Design review of a nanobody against Peptidase M52

The target was Peptidase M52 from Actinomycetes, possibly a single domain of it: MTAAGPAAGSGGCRIVVIGVGNQFRRDDGAGPEVVARLSGRLPPGVGLLVSDGEPAALIEAWTGADVAMVVDIMLGDGSGAGRLHRIVPGQSGWPQERPVSSHGLGLAQAIGLATALGRMPGRLIVHAVEAADVGHGHQLTPVVAAAIGALAAAVERDVAAALAAGGPIR

The starting nanobody (VHH) was: QVQLVQSGGGLVQAGGSLRLSCAASVRLSDIYLIGWYRQAPGKQRELVADISSIGLENYADSGKGRFTISRDNAKNTVYLQMNRLKPEDTAVYYCHAFSNSQRGQQAWGQGTQVTVSS

Folding the sequences together gives this model.
């Protein structure tokens, strides 16, 4: 795995981090917030994007990447709000019964289509935080706001690991 | 392309105060995150404080309780109020922004020197 060659592209290890969400829907702004927070902290050359989760845009964003990371919320019944998840689709699978944000359908569609088209990144990692409230409004709930630092740190660790390995990580 | 123009800074005695300003070329509502990093000679750049488009403030431990970040949306300007300054706050301070676009775009200000004398 550390010996995995680079994915197709211009050369070197290409990493992209994609924050998925809508800053005007309360906790659905968590993904964009994490990416924005990381933008001053990540090494040069790491791609940083914000997306609304539309499948074609996601595929375009991660095509050619050795490692792509999606940062999104996860919907639940509220009892686990603020809890962090790290999911590697394809290795552990995405449970069909697991709640996902309104963007999760788009992510599942993007994965399916990209797989069929041979346009998956070398590795896709999803970092998620369980949302408490996705109603109209632009403030994160206190519990999700408190988790943003830890979510950003988890992404940063995976970026560092990918750079050290020169390619996809576990 | 977001451009950031910094002002403020300078020489101050320990215990003193300074306010740094960072004016953006776009509306602050179009900037996901804007804030300040600093770099002292021989040290790595470190976060000082930032504020998101939704008002979420974040402070590094080194300035917590002494520094306050704020926005003036009408002037497209972010301020860093630095109180009770210490010699270890001496550094070049850089404004940084991550813009509100689907492709993301970051910008850095030109830097301003803050020097705190004992």
């Amino acid at each position: 795995m550390t010996a995995a060659g680079p994915a197709a592209g211009s050369g070197g290890c290409r990493i992209v981090v994609i924050g998925v969400g809508n800053q005007f829907r309360r906790d659905d702004g968590a993904g964009p917030e994490v990416v924005a927070r990381l933008s001053g902290r990540l090494p040069p050359g790491v791609g940083l994007l914000v997306s609304d989760g539309e499948p074609a845009a996601l595929i375009e964003a991660w095509t050619g990447a050795d490692v792509a990371m999606v940062v999104d919320i996860m919907l639940g019944d509220g009892s686990g709000a603020g809890r962090l998840h790290r999911i590697v689709p394809g290795q552990s699978g995405w449970p069909q019964e697991r709640p996902v944000s309104s963007h999760g359908l788009g992510l599942a569609q993007a994965i399916g289509l990209a797989t069929a088209l041979g346009r998956m990144p070398g590795r896709l990692i999803v970092h998620a935080v369980e949302a408490a409230d996705v109603g109209h409004g632009h403030q994160l709930t206190p519990v999700v706001a408190a988790a943003i630092g830890a979510l950003a740190a988890a992404v940063e660790r995976d970026v560092a690991a990918a750079l050290a390995a020169g390619g996809p990580i576990r | 392309q977001v451009q950031l123009v910094q002002s403020g800074g300078g020489l101050v005695q320990a215990g003193g105060s300074l306010r740094l300003s960072c004016a953006a070329s776009v509306r602050l509502s179009d900037i996901y995150l804007i804030g300040w990093y600093r770099q002292a000679p021989g040290k790595q750049r470190e976060l000082v404080a930032d504020i998101s488009s939704i008002g979420l403030e974040n402070y590094a431990d080194s300035g917590k309780g002494r520094f306050t970040i704020s926005r003036d949306n009408a002037k497209n300007t972010v301020y860093l109020q630095m109180n009770r300054l210490k010699p270890e706050d001496t550094a070049v301070y850089y404004c940084h922004a991550f813009s509100n676009s689907q492709r993301g775009q970051q910008a850095w200000g030109q830097g301003t020197q803050v020097t705190v004398s004992s």

The site centered on a helical stretch of the target, from E33 to R41, with a strand (L48 to V50) and loop residues such as H138 nearby. In the starting nanobody, Y32 and L33 of CDR1 covered target P32, A36 and R37, while I54 of CDR2 rested on target H138. From CDR3, H96, F98 and Q106 gathered around target S39, with F98 also reaching target V35, A36 and V50. Framework residues Y37, R45 and W108 met target G40.

All structures and outcomes here were predicted computationally, and none was checked by experiment. Numbering runs sequentially along each chain and follows no antibody scheme. Every swap was in the nanobody, and target residues are labelled as such.

The first mutant, N100→Q in CDR3, left predicted binding unchanged. N100 had only grazed target Q23, and the longer amide found no steady partner, so there was probably little to gain or lose. The starting design remained the current lead.

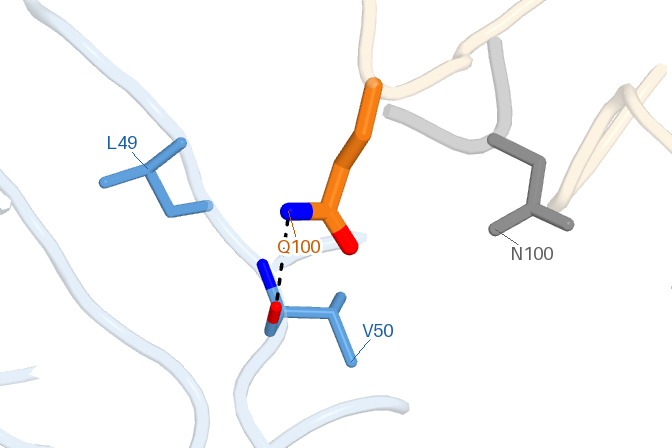
N100→Q near target L49 and V50, with the old binder laid onto the new pose; the old side chain is gray, the new one orange and target residues blue. Each close-up shows one of several predicted models, with close polar atoms joined by dashes; the text counts only contacts that most of the models share.

Combining L56→I in CDR2 with S101→G in CDR3 scored level with the current lead, and neither swap was kept. The pose shifted, and position 56 traded a faint contact with target R37 for one with target H138. Position 101 skimmed target V50 with or without a side chain. Both positions appeared peripheral in this design.

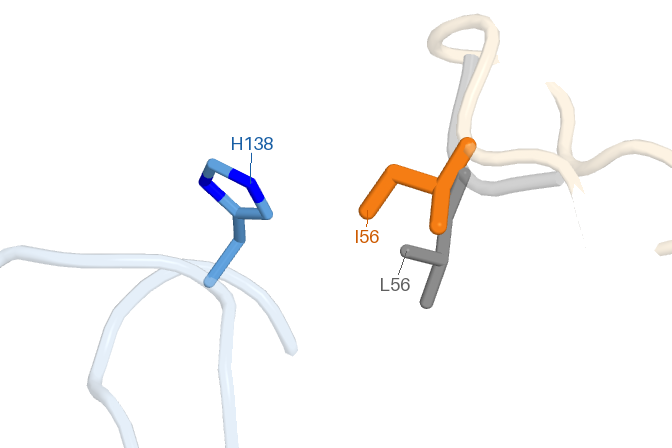
L56→I beside target H138, with the old binder laid onto the new pose.

With S52→Y in CDR2, predicted affinity decreased. The serine had sat just within reach of target E33, whereas the mutant could not be placed with confidence. A phenol ring may have been too bulky for that space, though there were no reliable contacts to confirm this.

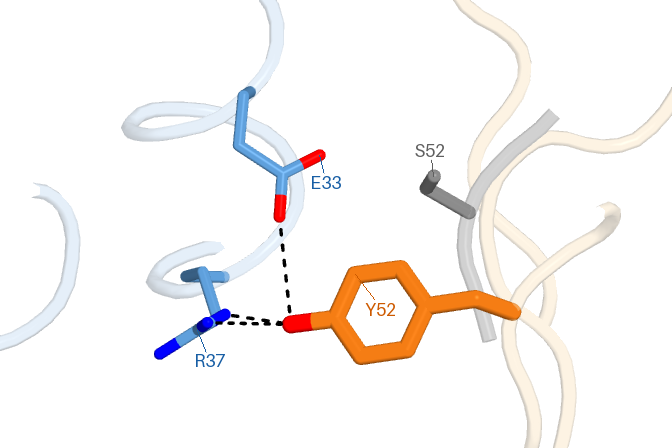
S52→Y with target E33 and R37.

The next mutant paired L33→I in CDR1 with Q102→G in CDR3, and it scored far above the current lead. I33 lay against target A36 and R37, as leucine had, while glycine gave up the glutamine's glancing contacts along target L49 to D52. The new contacts appeared in CDR2, where S52 hydrogen-bonded to target E33 and I54 settled against the same residue. The β-branched isoleucine may have seated the nanobody differently on the helix, or glycine may have relaxed CDR3; this mutant could not separate the two. Both swaps were carried forward.

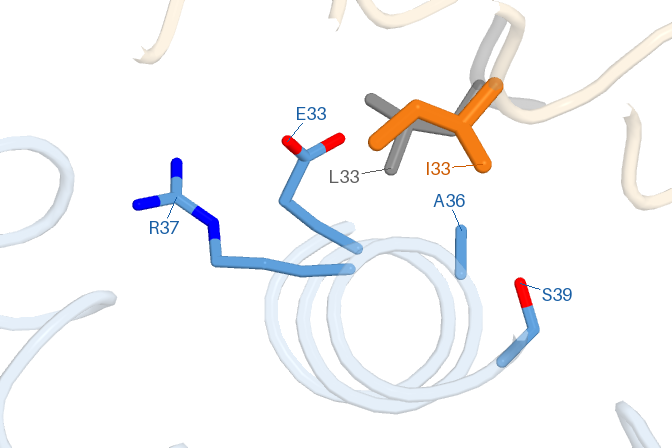
L33→I among target E33, A36, R37 and S39.

S53→I in CDR2 improved predicted binding and became part of the current lead. The serine's hydrogen bond to target Q23 gave way to light contact with target Q23 and F24, which does not readily explain a gain. One possibility is that an exposed hydrogen bond, competing with water, was worth less than a nonpolar group near the phenylalanine.

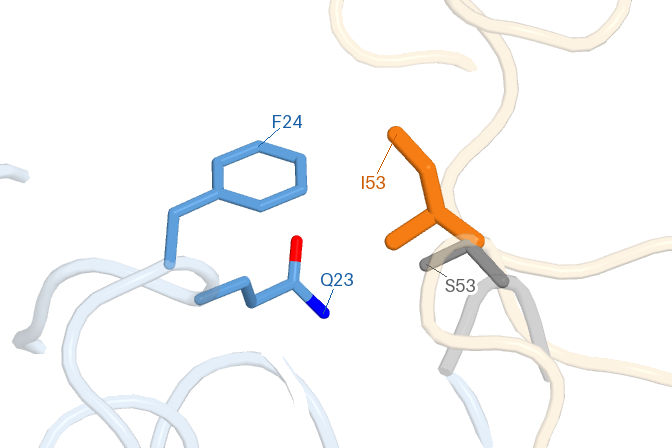
S53→I next to target Q23 and F24.

When S52→E in CDR2 came with Q106→Y in CDR3, the modelled interaction got much weaker. S52 had hydrogen-bonded to target E33, and Q106 had lain against target S39 and bonded to its backbone. The mutant's pose was too uncertain to interpret. Glutamate would plausibly repel target E33, and tyrosine could not easily mimic the glutamine amide, but the loss could not be assigned to either alone.

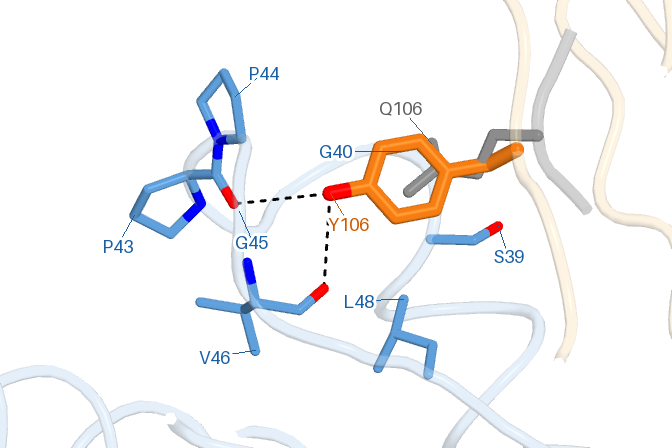
Q106→Y with nearby target residues, including S39, G40, P44 and L48.

A CDR3 mutant carrying H96→R and R103→M scored below the current lead. H96 had rested on target S39 and G40, whereas arginine hydrogen-bonded to the side chain and backbone of target S39. Position 103 exchanged its backbone hydrogen bond with target V50 for packing against target A4 and L49. The pose shifted and N100 engaged target V50, but Y37 left target G40 and R41, and N58 left target R37. The new hydrogen bonds apparently did not repay the disturbed fit.

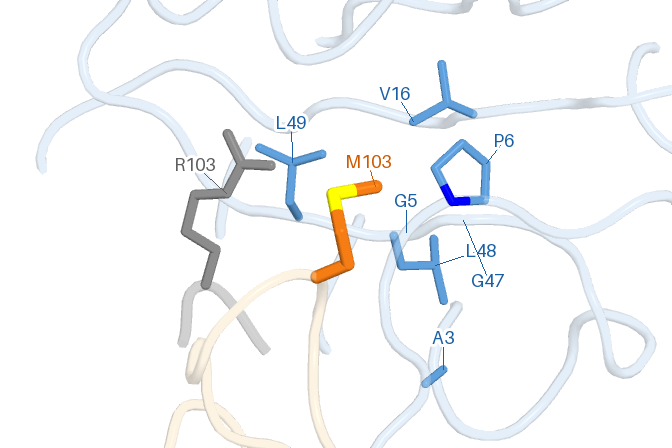
R103→M near target residues including A3, G5, L48 and L49, with the old binder laid onto the new pose.

Predicted affinity fell sharply with N58→W in CDR2 plus Q106→Y. Tryptophan only brushed target R37, where asparagine had packed, and tyrosine lost the bond to the target S39 backbone. D50 gained a salt bridge to target R37, which L56 also engaged, but the backbone bond between R103 and target V50 disappeared. Both mutants containing Y106 had suffered large losses, casting suspicion on that ring, although it was not tested alone.

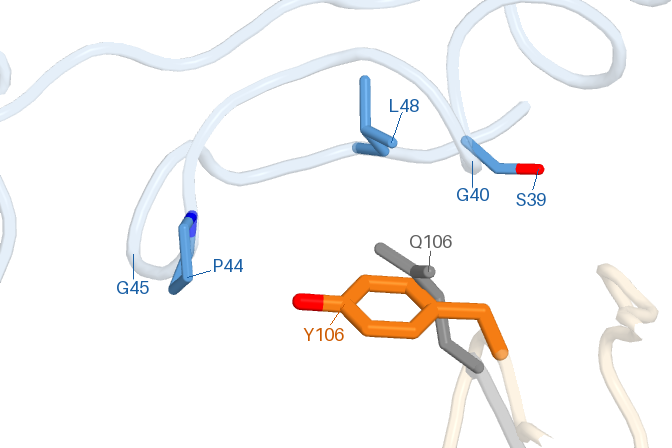
Q106→Y with target S39, G40, P44, G45 and L48.

S52→I in CDR2 together with F98→L in CDR3 reduced predicted binding. Isoleucine had no hydroxyl to offer target E33. F98 had spanned target V35, A36, S39 and L48, bridging helix and strand, while the smaller leucine held only target L48. In the shifted pose, Y32 and Y37 found hydrogen bonds and I54 moved from target H138 to F24, but L56 lost target E33. Either the missing hydroxyl or the missing aromatic face could have caused the decline.

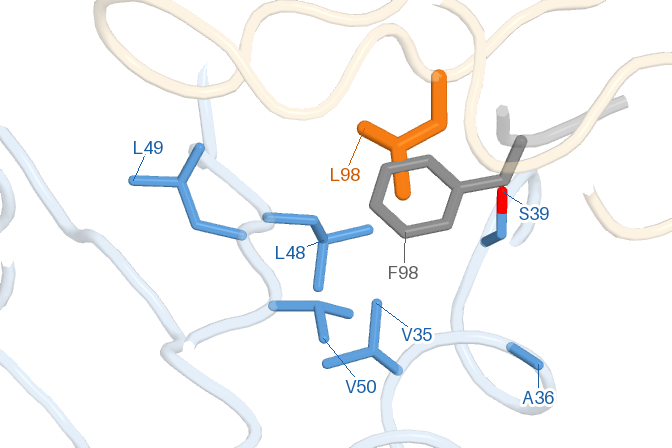
F98→L among target V35, A36, S39, L48, L49 and V50.

On its own, I54→L in CDR2 made no appreciable difference to predicted affinity and was not retained. Isoleucine had contacted target Q23, E33, H138 and L140. Leucine kept target E33 and L140, and F98 picked up target V50. This patch seemed to accept either shape of aliphatic side chain.

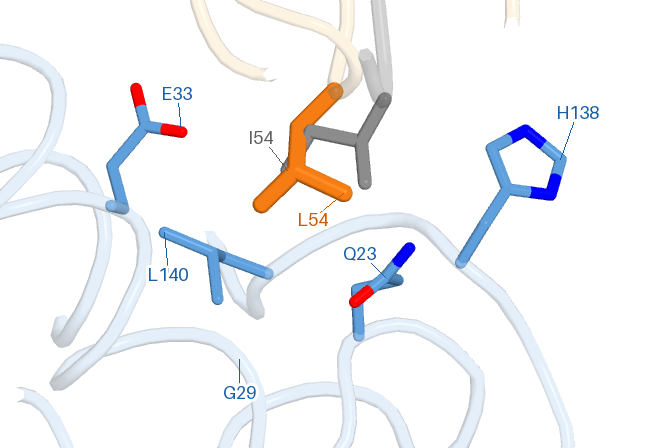
I54→L with target Q23, G29, E33, H138 and L140.

The CDR2 pair S52→V and I54→Q scored far below the current lead. Valine, though small, could not hydrogen-bond to target E33, and glutamine retained only target H138. L56 and N58 also came away from target E33 and R37, respectively. The likely cause was a general loosening of CDR2 from the helix, with each swap's share unresolved.

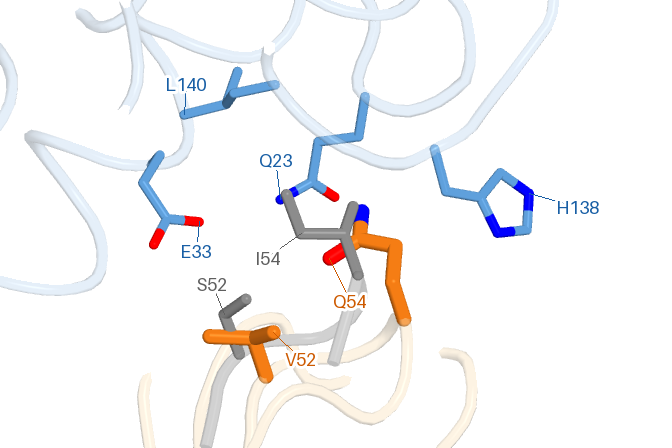
I54→Q and S52→V with target Q23, E33, H138 and L140.

Pairing I33→N in CDR1 with I54→L made the modelled interaction weaker. Asparagine stayed on target A36 and hydrogen-bonded to its backbone but lost target R37, and the backbone bond from R103 to target V50 also went. L54 made the same contacts as in its neutral single mutant, so N33 was the probable cause. Burying an amide there may have cost more in lost hydration than its hydrogen bond returned.

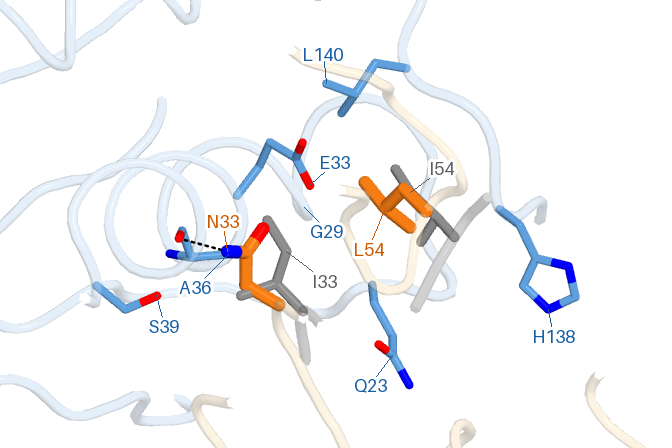
I54→L and I33→N with target residues including E33, A36, S39 and L140.

With R103→G and Q106→N, both in CDR3, predicted affinity increased, and this mutant became the current lead. The contacts did not explain the gain. G103 kept the backbone bond to target V50, and N106 lay against target S39 and bonded to its backbone just as glutamine had. Shorter side chains may have supplied the same interactions with less mobility to surrender on binding.

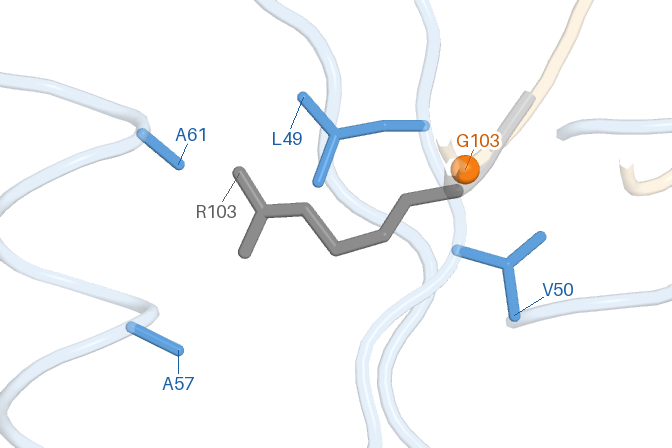
R103→G near target L49, V50, A57 and A61.

G102→Q, which restored the starting residue in CDR3, left predicted binding unchanged, and glycine stayed. G102 had no steady partner, and glutamine merely skimmed target L49. This suggested that L33→I had supplied most of the earlier large gain, although the surrounding design had changed since then.

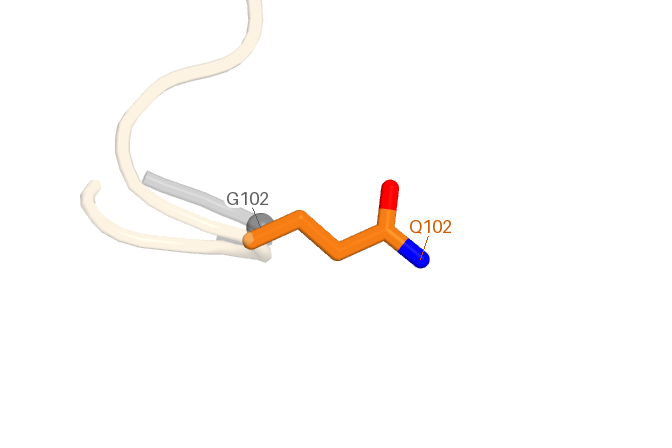
G102→Q, with no target residue close enough to be drawn.

L56→E in CDR2 with S99→T in CDR3 scored about the same as the current lead and was set aside. Leucine had leaned on target E33, while glutamate made only marginal contact with target E33, R37 and A145. Neither residue at 99 engaged the target steadily. Elsewhere, I33 gained target R37 and F98 lost target A36, changes that may have offset each other.

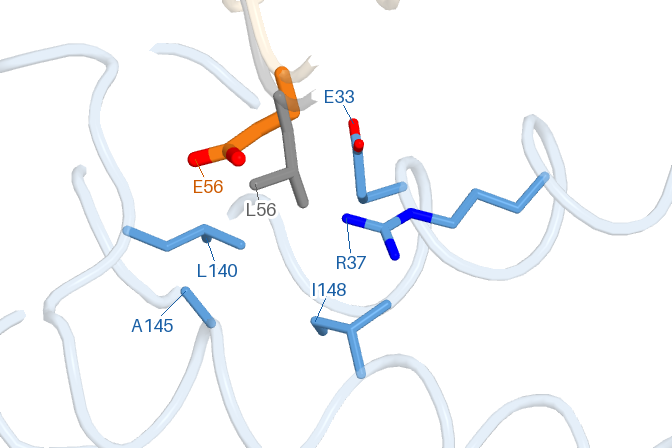
L56→E with target E33, R37, L140, A145 and I148.

The modelled interaction held steady when N58→E in CDR2 accompanied S99→T, so the current lead stood. Glutamate preserved the packing against target R37 and added salt bridges to target R37 and R41, while T99 again had no steady contact. Charge pairs near a protein surface often recover little more than the cost of shedding water, which may explain why these brought no benefit.

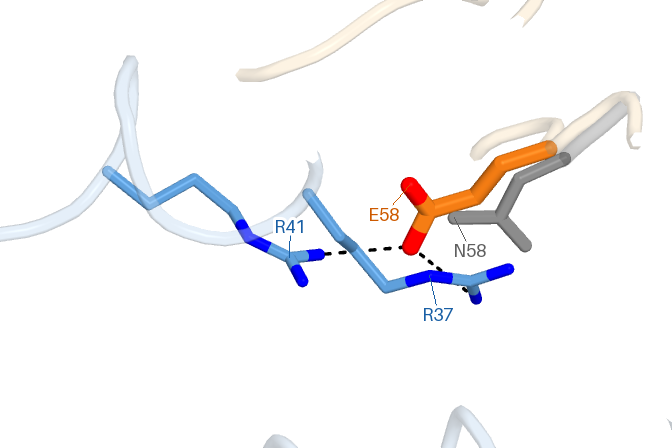
N58→E beside target R37 and R41.

A mutant with I33→N in CDR1 and N106→Q in CDR3 was expected to reduce affinity. N33 again added a backbone hydrogen bond to the existing contact with target A36. The longer amide at 106 left target S39 and bonded to the backbone of target G40 instead. The result fitted a preference for a nonpolar residue at 33, though either swap could have contributed.

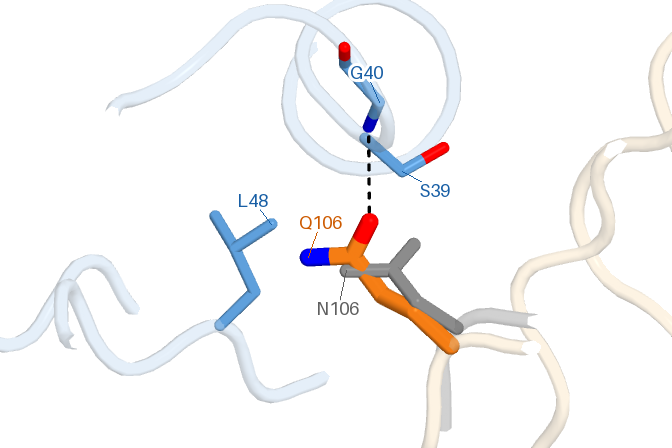
N106→Q, in the mutant with I33→N, beside target S39, G40 and L48.

Y32→L in CDR1, combined with N106→Q, lowered predicted affinity. Leucine touched target V50 as tyrosine had, presumably over a smaller surface. Q106 stayed against target S39, but its hydrogen bond again moved to the target G40 backbone. That recurring change suggested that asparagine's shorter reach suited this design, without ruling out a cost from losing the ring at 32.

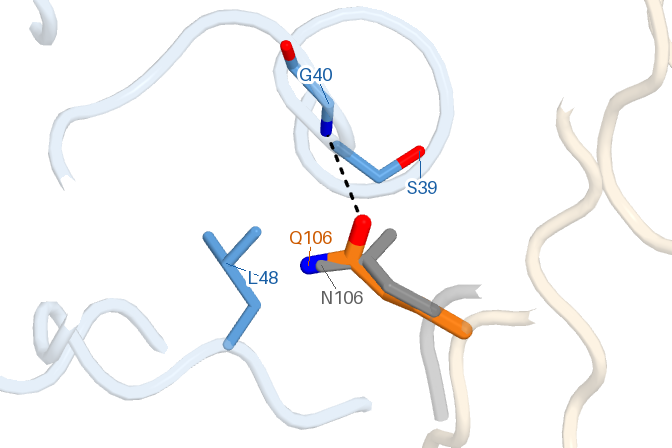
N106→Q, in the mutant with Y32→L, beside target S39, G40 and L48.

The best design overall carried L33→I, S53→I, Q102→G, R103→G and Q106→N. It scored far above the starting nanobody, and its interface was predicted with confidence.

Its sequence was: QVQLVQSGGGLVQAGGSLRLSCAASVRLSDIYIIGWYRQAPGKQRELVADISIIGLENYADSGKGRFTISRDNAKNTVYLQMNRLKPEDTAVYYCHAFSNSGGGQNAWGQGTQVTVSS

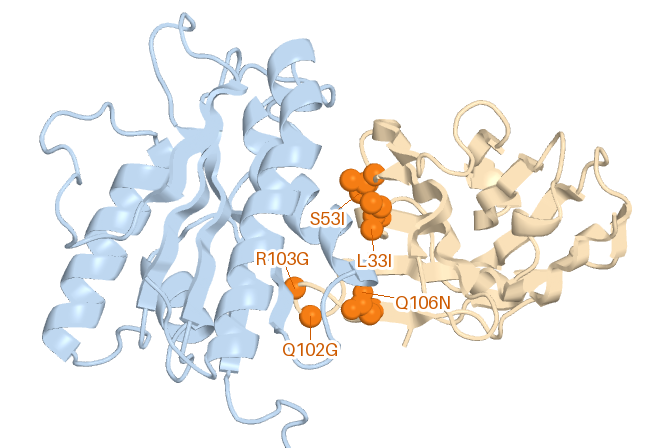
The final complex, with the target pale blue, the binder pale orange and side chains that differ from the start shown as orange spheres.

The predictions favored a binder that covered the target helix with nonpolar side chains and secured it with short polar ones. At the center, that meant isoleucine at 33 over target A36 and phenylalanine at 98 between the helix and target L48. Y32 lay on target V50, while Y37, H96 and W108 enclosed target S39 to R41. In CDR2, the favored arrangement was a small hydrogen-bond donor, serine, at 52 for target E33, isoleucine at 53, and isoleucine or leucine at 54 against target E33 and L140. In CDR3, glycine sufficed at 103 for the backbone bond to target V50, and asparagine at 106 suited the backbone of target S39.

The predictions disfavored mutants with bulky, acidic or nonpolar residues at 52, amides at 33 or 54, leucine at 32 or 98, tryptophan at 58, or longer side chains at 106, as well as R96 paired with M103. Most of that evidence came from paired swaps, so the individual assignments remain tentative. Positions 56 and 99 to 102 tolerated the changes tried, and 58 accepted glutamate. Extra salt bridges and hydrogen bonds did not reliably improve predicted binding, and the favored designs preserved both the CDR2 contacts around target E33 and the CDR3 backbone bond to target V50.